# Varying a minibinder against dihydroneopterin aldolase

The target was dihydroneopterin aldolase from Pseudomonadota.

Target sequence: MDIIFLREVRADTVIGVYDWERKAAQTIEIDLEIGIPSDTPCHSDDIGDTIHYGVVVERLRQSLEEQHFLLLEALAEHIAQMVREEFGAPWVRVAVTKLGILPGVKRVGVQIERGHRPN

Starting binder sequence: GYITLAEVERLYPDKNYVLTFAKIMKQDGVELTEDQVLAFYKAAERSGDPDKVFNEFYDKYKQ

Here is the predicted structure of the unmutated complex.
């Protein structure tokens, strides 16, 4: 299966259970891998045969402005569901990372995988 | 003088609890010096309870 990947996508959202996290949005990093249903776009050179990663980023940022989560797990699930349902992706891997929210810990995050990844 | 949010971001890259603290203080009408942000950062790095440090420094600087 061919994959579109997005690395270190920055988004602002209210996320987390700490009191300070509830008071304002913070920047998070999102890594996203999206399965492409077929290799058709590799041969057709037609944007209609693939997933529009620019639109994915736009929808991602918009959705996180509109809805806020307490848990990274729930936020990651929301992203995975959005990409699969709105973009027809058969498989997705989502990592969501908080930056500098704990003493001595530079990054803390969650990674989930959803859907079916054929060989 | 007072430190801007852009300067805090440059000096404390990817330190969300420092950036968020400075953001909240500015939203609530408190301008911070570089030394005040540094003191908050050092206290937060020593603590196992970021919410406690946040609230203590917020109350102290809000006066």
């Amino acid at each position: 299966m061919d994959i579109i990947f997005l690395r270190e996508v920055r988004a602002d959202t209210v996320i987390g259970v700490y009191d300070w996290e509830r008071k304002a949005a913070q920047t998070i990093e999102i890594d996203l891998e999206i399965g492409i249903p077929s290799d058709t776009p590799c041969h057709s050179d037609d944007i209609g045969d693939t997933i529009h990663y620019g639109v994915v980023v736009e929808r991602l940022r918009q959705s996180l402005e509109e809805q806020h989560f307490l848990l990274l797990e729930a936020l990651a699930e929301h992203i995975a569901q959005m990409v699969r349902e709105e973009f027809g992706a058969p498989w997705v891997r989502v990592a969501v990372t908080k930056l500098g929210i704990l003493p001595g810990v530079k990054r803390v995050g969650v990674q989930i995988e959803r859907g079916h990844r054929p060989n | 003088g007072y430190i801007t949010l852009a300067e805090v971001e440059r000096l404390y890259p990817d330190k969300n609890y420092v950036l968020t603290f400075a953001k909240i203080m500015k939203q609530d009408g408190v301008e911070l010096t570089e030394d005040q942000v540094l003191a908050f950062y050092k206290a937060a790095e020593r603590s196992g309870d970021p919410d406690k440090v946040f609230n203590e420094f917020y109350d102290k600087y809000k006066q």

All structures, and every verdict on whether a replacement helped, hurt or preserved binding, came from computation rather than measurement.

## 1. Binder position 27

With arginine in place of Gln27, in the binder's second helix, predicted affinity increased. Glutamine had made no consistent contact with the target, whereas the longer arginine just reached target Lys23. So light a touch, between two positively charged residues, did not readily explain the gain. This variant became the current lead.

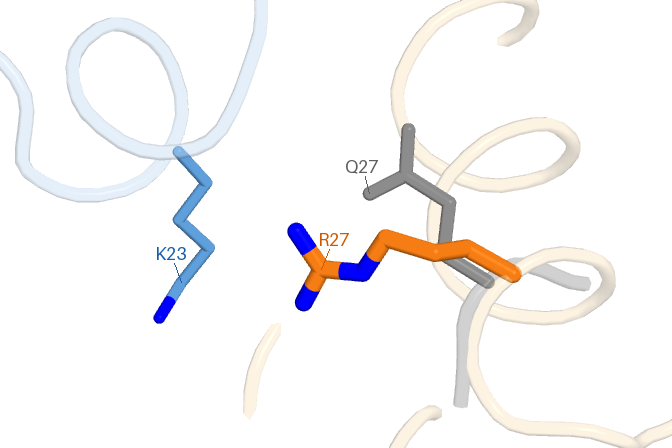
Arginine in place of Gln27 near target Lys23, with the old side chain gray, the new one orange and target residues blue. In every panel, a dashed line is a polar contact in that particular model; the discussion ignores those that don't recur across predictions.

## 2. Binder positions 16 and 45

Glutamine in place of Asn16, together with isoleucine in place of Glu45, left predicted affinity about level. In the second helix, Asn16 had hydrogen-bonded to target Gln26 and the backbone of target Thr27 and Leu99. Of these side-chain bonds, the longer glutamine kept only the one to Thr27, although main-chain pairing with target Leu99 and Gly100 survived. Isoleucine, in the third helix, grazed target Pro103 as glutamate had. Neither replacement was kept.

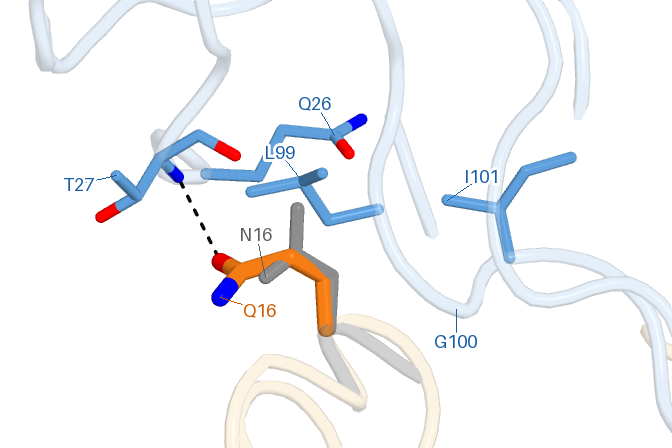
Glutamine in place of Asn16, with target Gln26, Thr27, Leu99, Gly100 and Ile101.

## 3. Binder position 51

Histidine in place of Asp51, in the fourth helix, gave a far poorer predicted binder. Aspartate had rested against target Tyr18 and Asp19 and hydrogen-bonded to the backbone of target Asp19 and Trp20. A small carboxylate suits the backbone NH groups at the start of a helix, which probably outweighed repulsion from Asp19. The histidine variant could not be placed reliably on the target and was dropped.

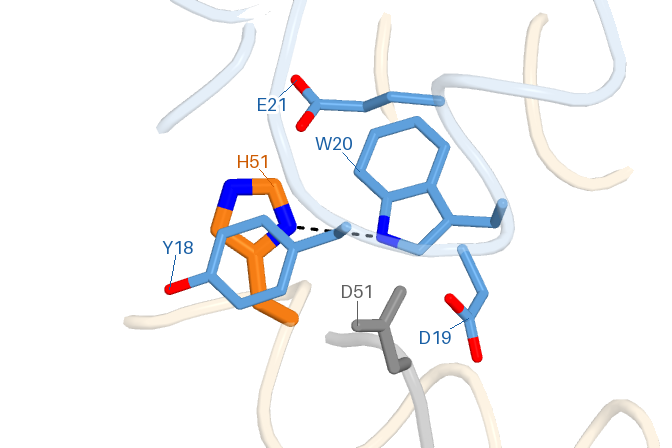
Histidine in place of Asp51, with target Tyr18, Asp19, Trp20 and Glu21.

## 4. Binder position 45

Lysine in place of Glu45 scored below the current lead. Both side chains only brushed target Pro103, so the contacts did not show why this charge reversal was costly. Glutamate stayed.

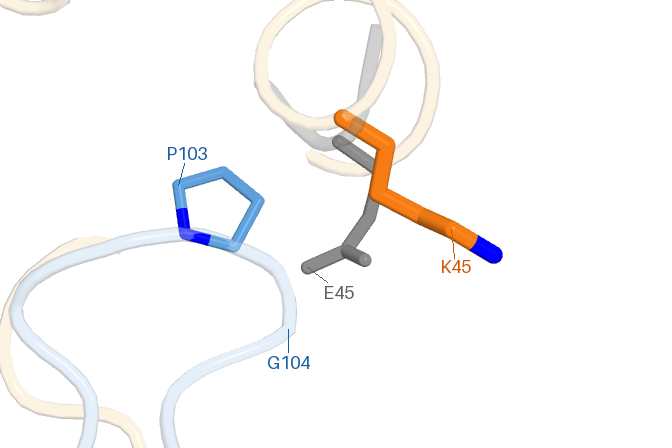
Lysine in place of Glu45, near target Pro103 and Gly104.

## 5. Binder position 54

With aspartate in place of Phe54, the modelled interface deteriorated sharply. From the fourth helix, phenylalanine had lain against target Trp20 and Lys23. Aspartate still touched the tryptophan and formed a salt bridge with the lysine, but an exposed ion pair was probably poor compensation for losing a broad nonpolar ring. Phenylalanine was retained.

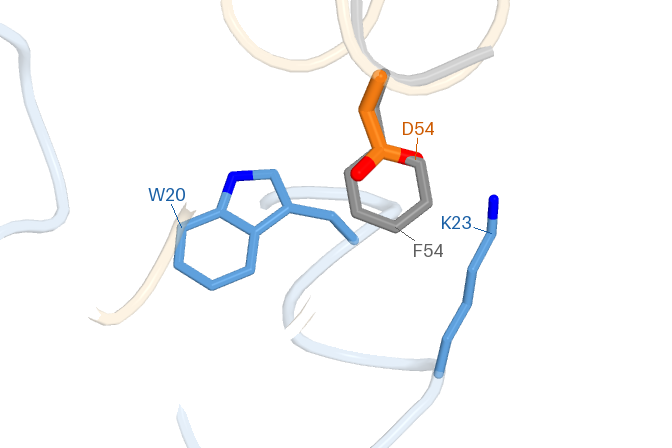
Aspartate in place of Phe54, with target Trp20 and Lys23.

## 6. Binder position 50

Aspartate in place of Pro50, in the fourth helix, was computed to be strongly unfavorable. Proline had leaned on target Tyr18, and the variant yielded no trustworthy binding arrangement. A charged group, which is costly to strip of water, may have been ill suited to this largely nonpolar patch. The current lead was unchanged.

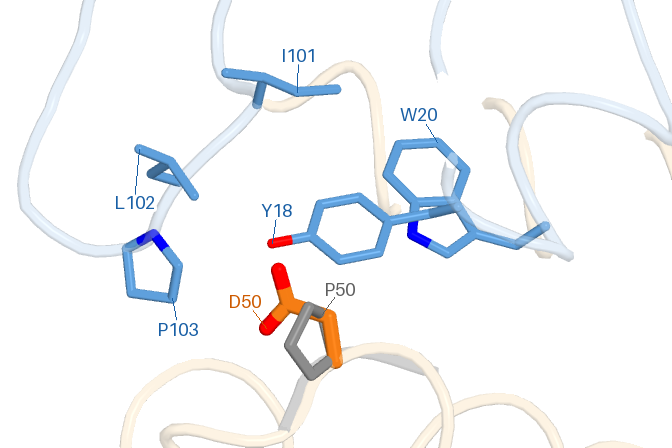
Aspartate in place of Pro50, with target Tyr18, Trp20, Ile101, Leu102 and Pro103.

## 7. Binder position 45

Predicted affinity decreased with asparagine in place of Glu45, and the replacement was discarded. Like the other residues tried here, asparagine only skimmed target Pro103. Loss of negative charge was an incomplete explanation, since isoleucine had been tolerated, albeit alongside another replacement.

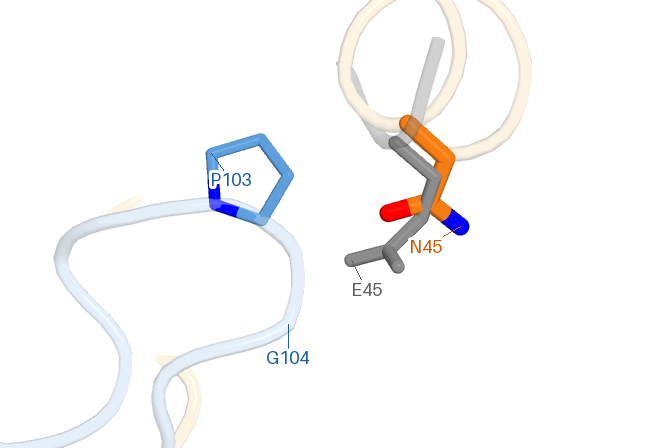
Asparagine in place of Glu45, near target Pro103 and Gly104.

## 8. Binder position 55

The variant with leucine in place of Asn55 scored far below the current lead. Asparagine, in the fourth helix, had made only marginal contact with target Lys23, yet with leucine the complex could not be modelled with confidence. That slight contact did not account for so large a loss. Asparagine remained.

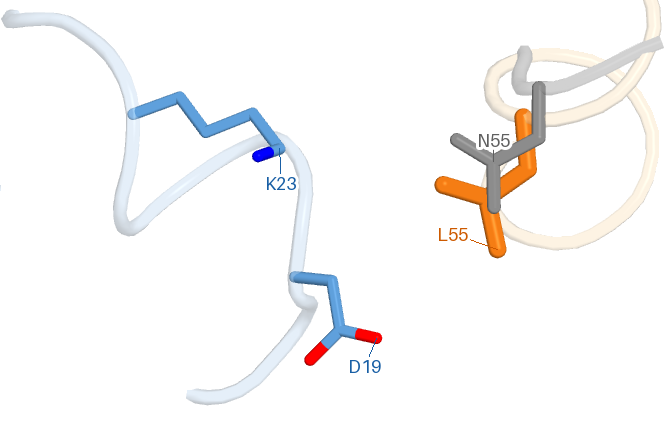
Leucine in place of Asn55, near target Asp19 and Lys23.

## 9. Binder position 16

Leucine in place of Asn16 lowered predicted affinity steeply and was rejected. No dependable model of the complex emerged. Leucine resembles asparagine in size but cannot make side-chain hydrogen bonds. Since glutamine had been tolerated in a paired variant, an amide able to bond to the backbone of target Thr27 seemed to matter.

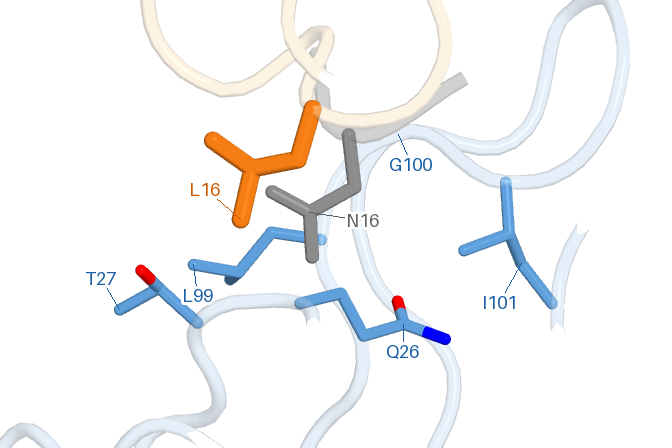
Leucine in place of Asn16, overlaid on the earlier design's pose, with target Gln26, Thr27, Leu99, Gly100 and Ile101.

## 10. Binder positions 16 and 24

Glutamine in place of Asn16 and methionine in place of Ile24 together scored on a par with the current lead. Glutamine again kept the bond to the backbone of target Thr27, supporting the case for an amide. Methionine, in the second helix, lay against target Lys23 as isoleucine had, and binder Arg27 gained a hydrogen bond to that lysine's backbone. Neither replacement was carried forward.

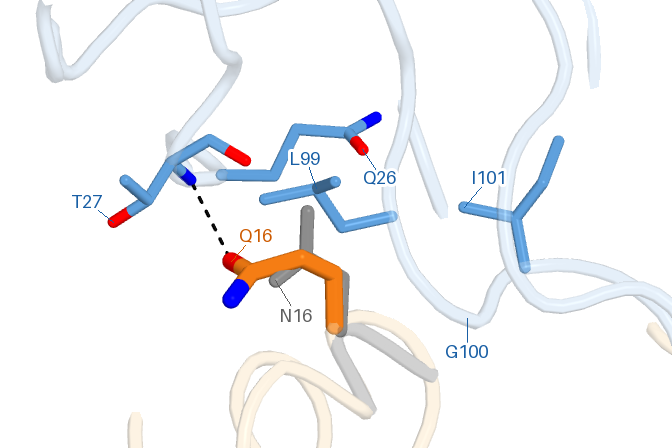
Glutamine in place of Asn16, with target Gln26, Thr27, Leu99, Gly100 and Ile101.

## 11. Binder position 50

With valine in place of Pro50, the modelled interface improved. Proline's contact with target Tyr18 gave way to valine's contacts with target Trp20 and Pro103, while binder Tyr17 settled against target Gly100, Ile101 and Pro103. A compact, branched hydrocarbon probably filled the space between helix and loop well, a nonpolar preference consistent with the poor showing of aspartate. This variant became the current lead.

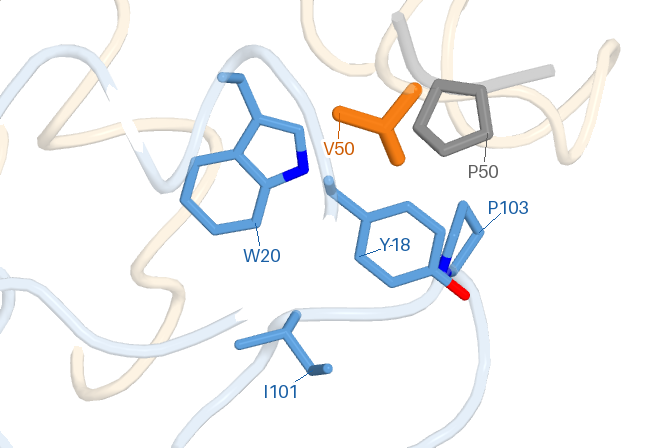
Valine in place of Pro50, with target Tyr18, Trp20, Ile101 and Pro103.

## 12. Binder positions 17 and 24

Phenylalanine in place of Tyr17, combined with valine in place of Ile24, gave a better predicted binder. In the second helix, phenylalanine kept tyrosine's contacts with target Trp20, Ile101 and Pro103 and its main-chain bond to target Gly100, though it no longer pressed against that glycine. Shedding the hydroxyl may have suited these nonpolar surroundings. The smaller valine only brushed target Lys23 and Ala24, and binder Arg27 bonded to the backbone of that lysine. Neither replacement could be credited alone, and both entered the current lead.

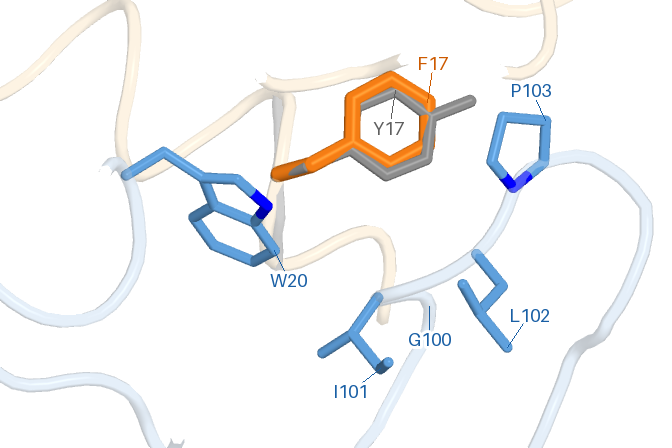
Phenylalanine in place of Tyr17, with target Trp20, Gly100, Ile101, Leu102 and Pro103.

## 13. Binder positions 15 and 53

Leucine in place of Lys15, with threonine in place of Val53, made little difference to predicted affinity. Loop position 15 grazed target Leu99 and Gly100 with either side chain, and position 53, in the fourth helix, had no lasting target contact. Binder Asn16 lost its hydrogen bond to target Gln26 and its packing against target Leu99, with no evident net cost. The pair was not adopted.

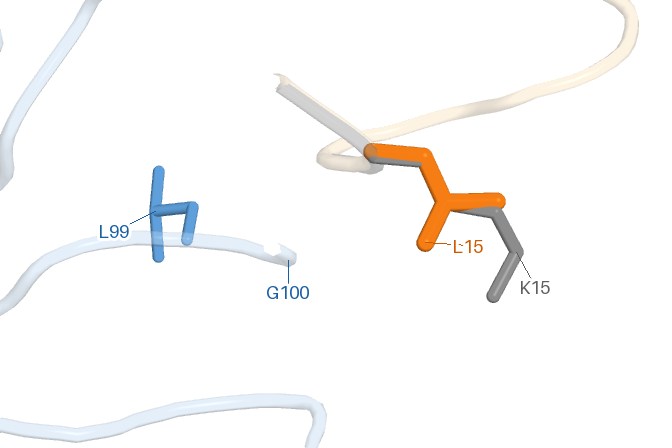
Leucine in place of Lys15, near target Leu99 and Gly100.

## 14. Binder position 20

Methionine in place of Thr20, in the second helix, was computed to be unfavorable. Threonine had rested against target Trp20, and methionine also reached target Ala24, Ala25 and Gln26. Binder Asp14, however, lost its contact with target Leu99 and its main-chain bond to target Gly100. The longer side chain may have levered the binder away from that edge, gaining new contacts at the expense of more useful ones. Threonine stayed.

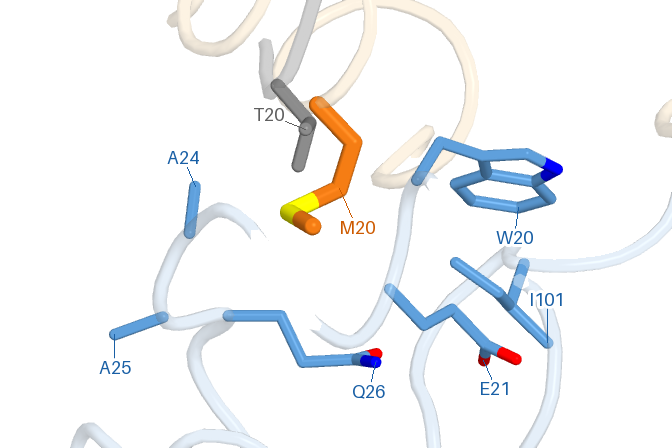
Methionine in place of Thr20, with target Trp20, Glu21, Ala24, Ala25, Gln26 and Ile101.

## 15. Binder position 44

Valine in place of Ala44, in the third helix, was computed to be roughly neutral. It sat more firmly against target Pro103 than alanine had, but binder Phe17 lost contact with the same proline, so one nonpolar contact apparently just displaced another. Alanine was kept.

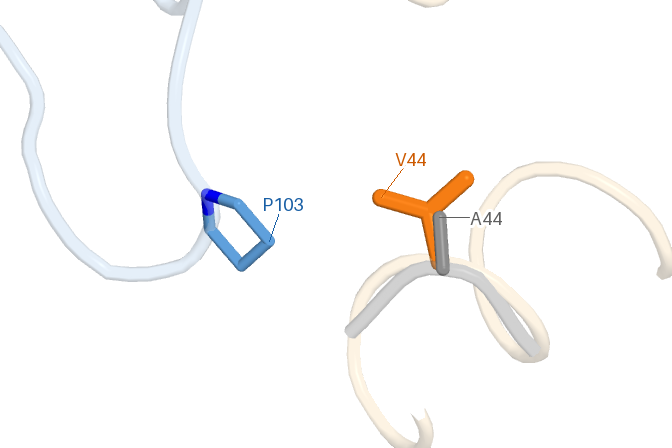
Valine in place of Ala44, beside target Pro103.

## 16. Binder positions 15 and 20

With leucine in place of Lys15 and valine in place of Thr20, predicted affinity held about steady. Valine, close to threonine in shape, kept the contact with target Trp20 and added one with target Gln26, seemingly fitting where methionine was too long. Leucine again only skimmed target Leu99 and Gly100, and binder Asn16 again lost its bond to Gln26 and its packing against Leu99. The current lead stood.

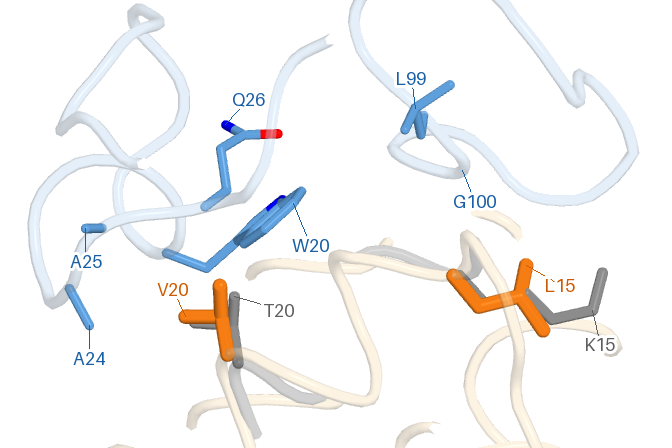
Valine in place of Thr20 and leucine in place of Lys15, with target Trp20, Ala24, Ala25, Gln26, Leu99 and Gly100.

## What the predictions favored

The best design came from variant 12 and carried Phe17, Val24, Arg27 and Val50. It scored far above the starting binder, and its interface was modelled with confidence.

Final binder sequence: GYITLAEVERLYPDKNFVLTFAKVMKRDGVELTEDQVLAFYKAAERSGDVDKVFNEFYDKYKQ

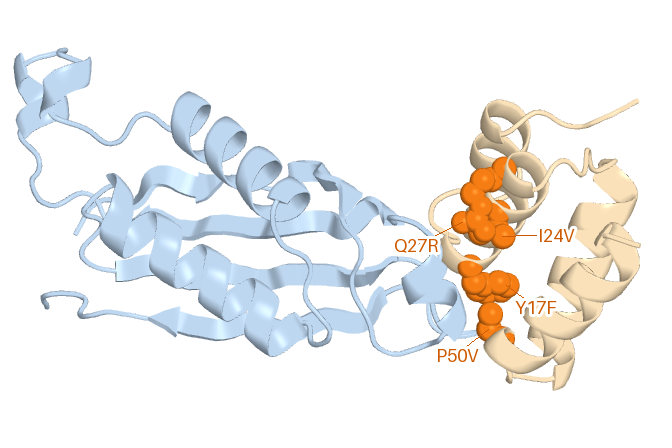
The final complex, with the target pale blue, the binder pale orange and side chains that differ from the start shown as orange spheres.

The predictions favored nonpolar cover for target Trp20 and the nearby Ile101 and Pro103, supplied by binder Phe17, Val50 and Phe54, with a short, branched residue at binder position 20. Arginine was preferred to glutamine at binder position 27, ending up bonded to the backbone of target Lys23.

They also favored polar anchors on the target's backbone: an amide at binder position 16, beside target Thr27 and Leu99, and aspartate at binder position 51, beside target Asp19 and Trp20. Binder Asp14, never varied, added a salt bridge to target Arg10 and a main-chain bond to target Gly100.

In the binder, the models argued against aspartate at 50 or 54, leucine at 16, histidine at 51 and methionine at 20. For reasons the contacts did not reveal, they also disfavored leucine at 55 and lysine or asparagine at 45.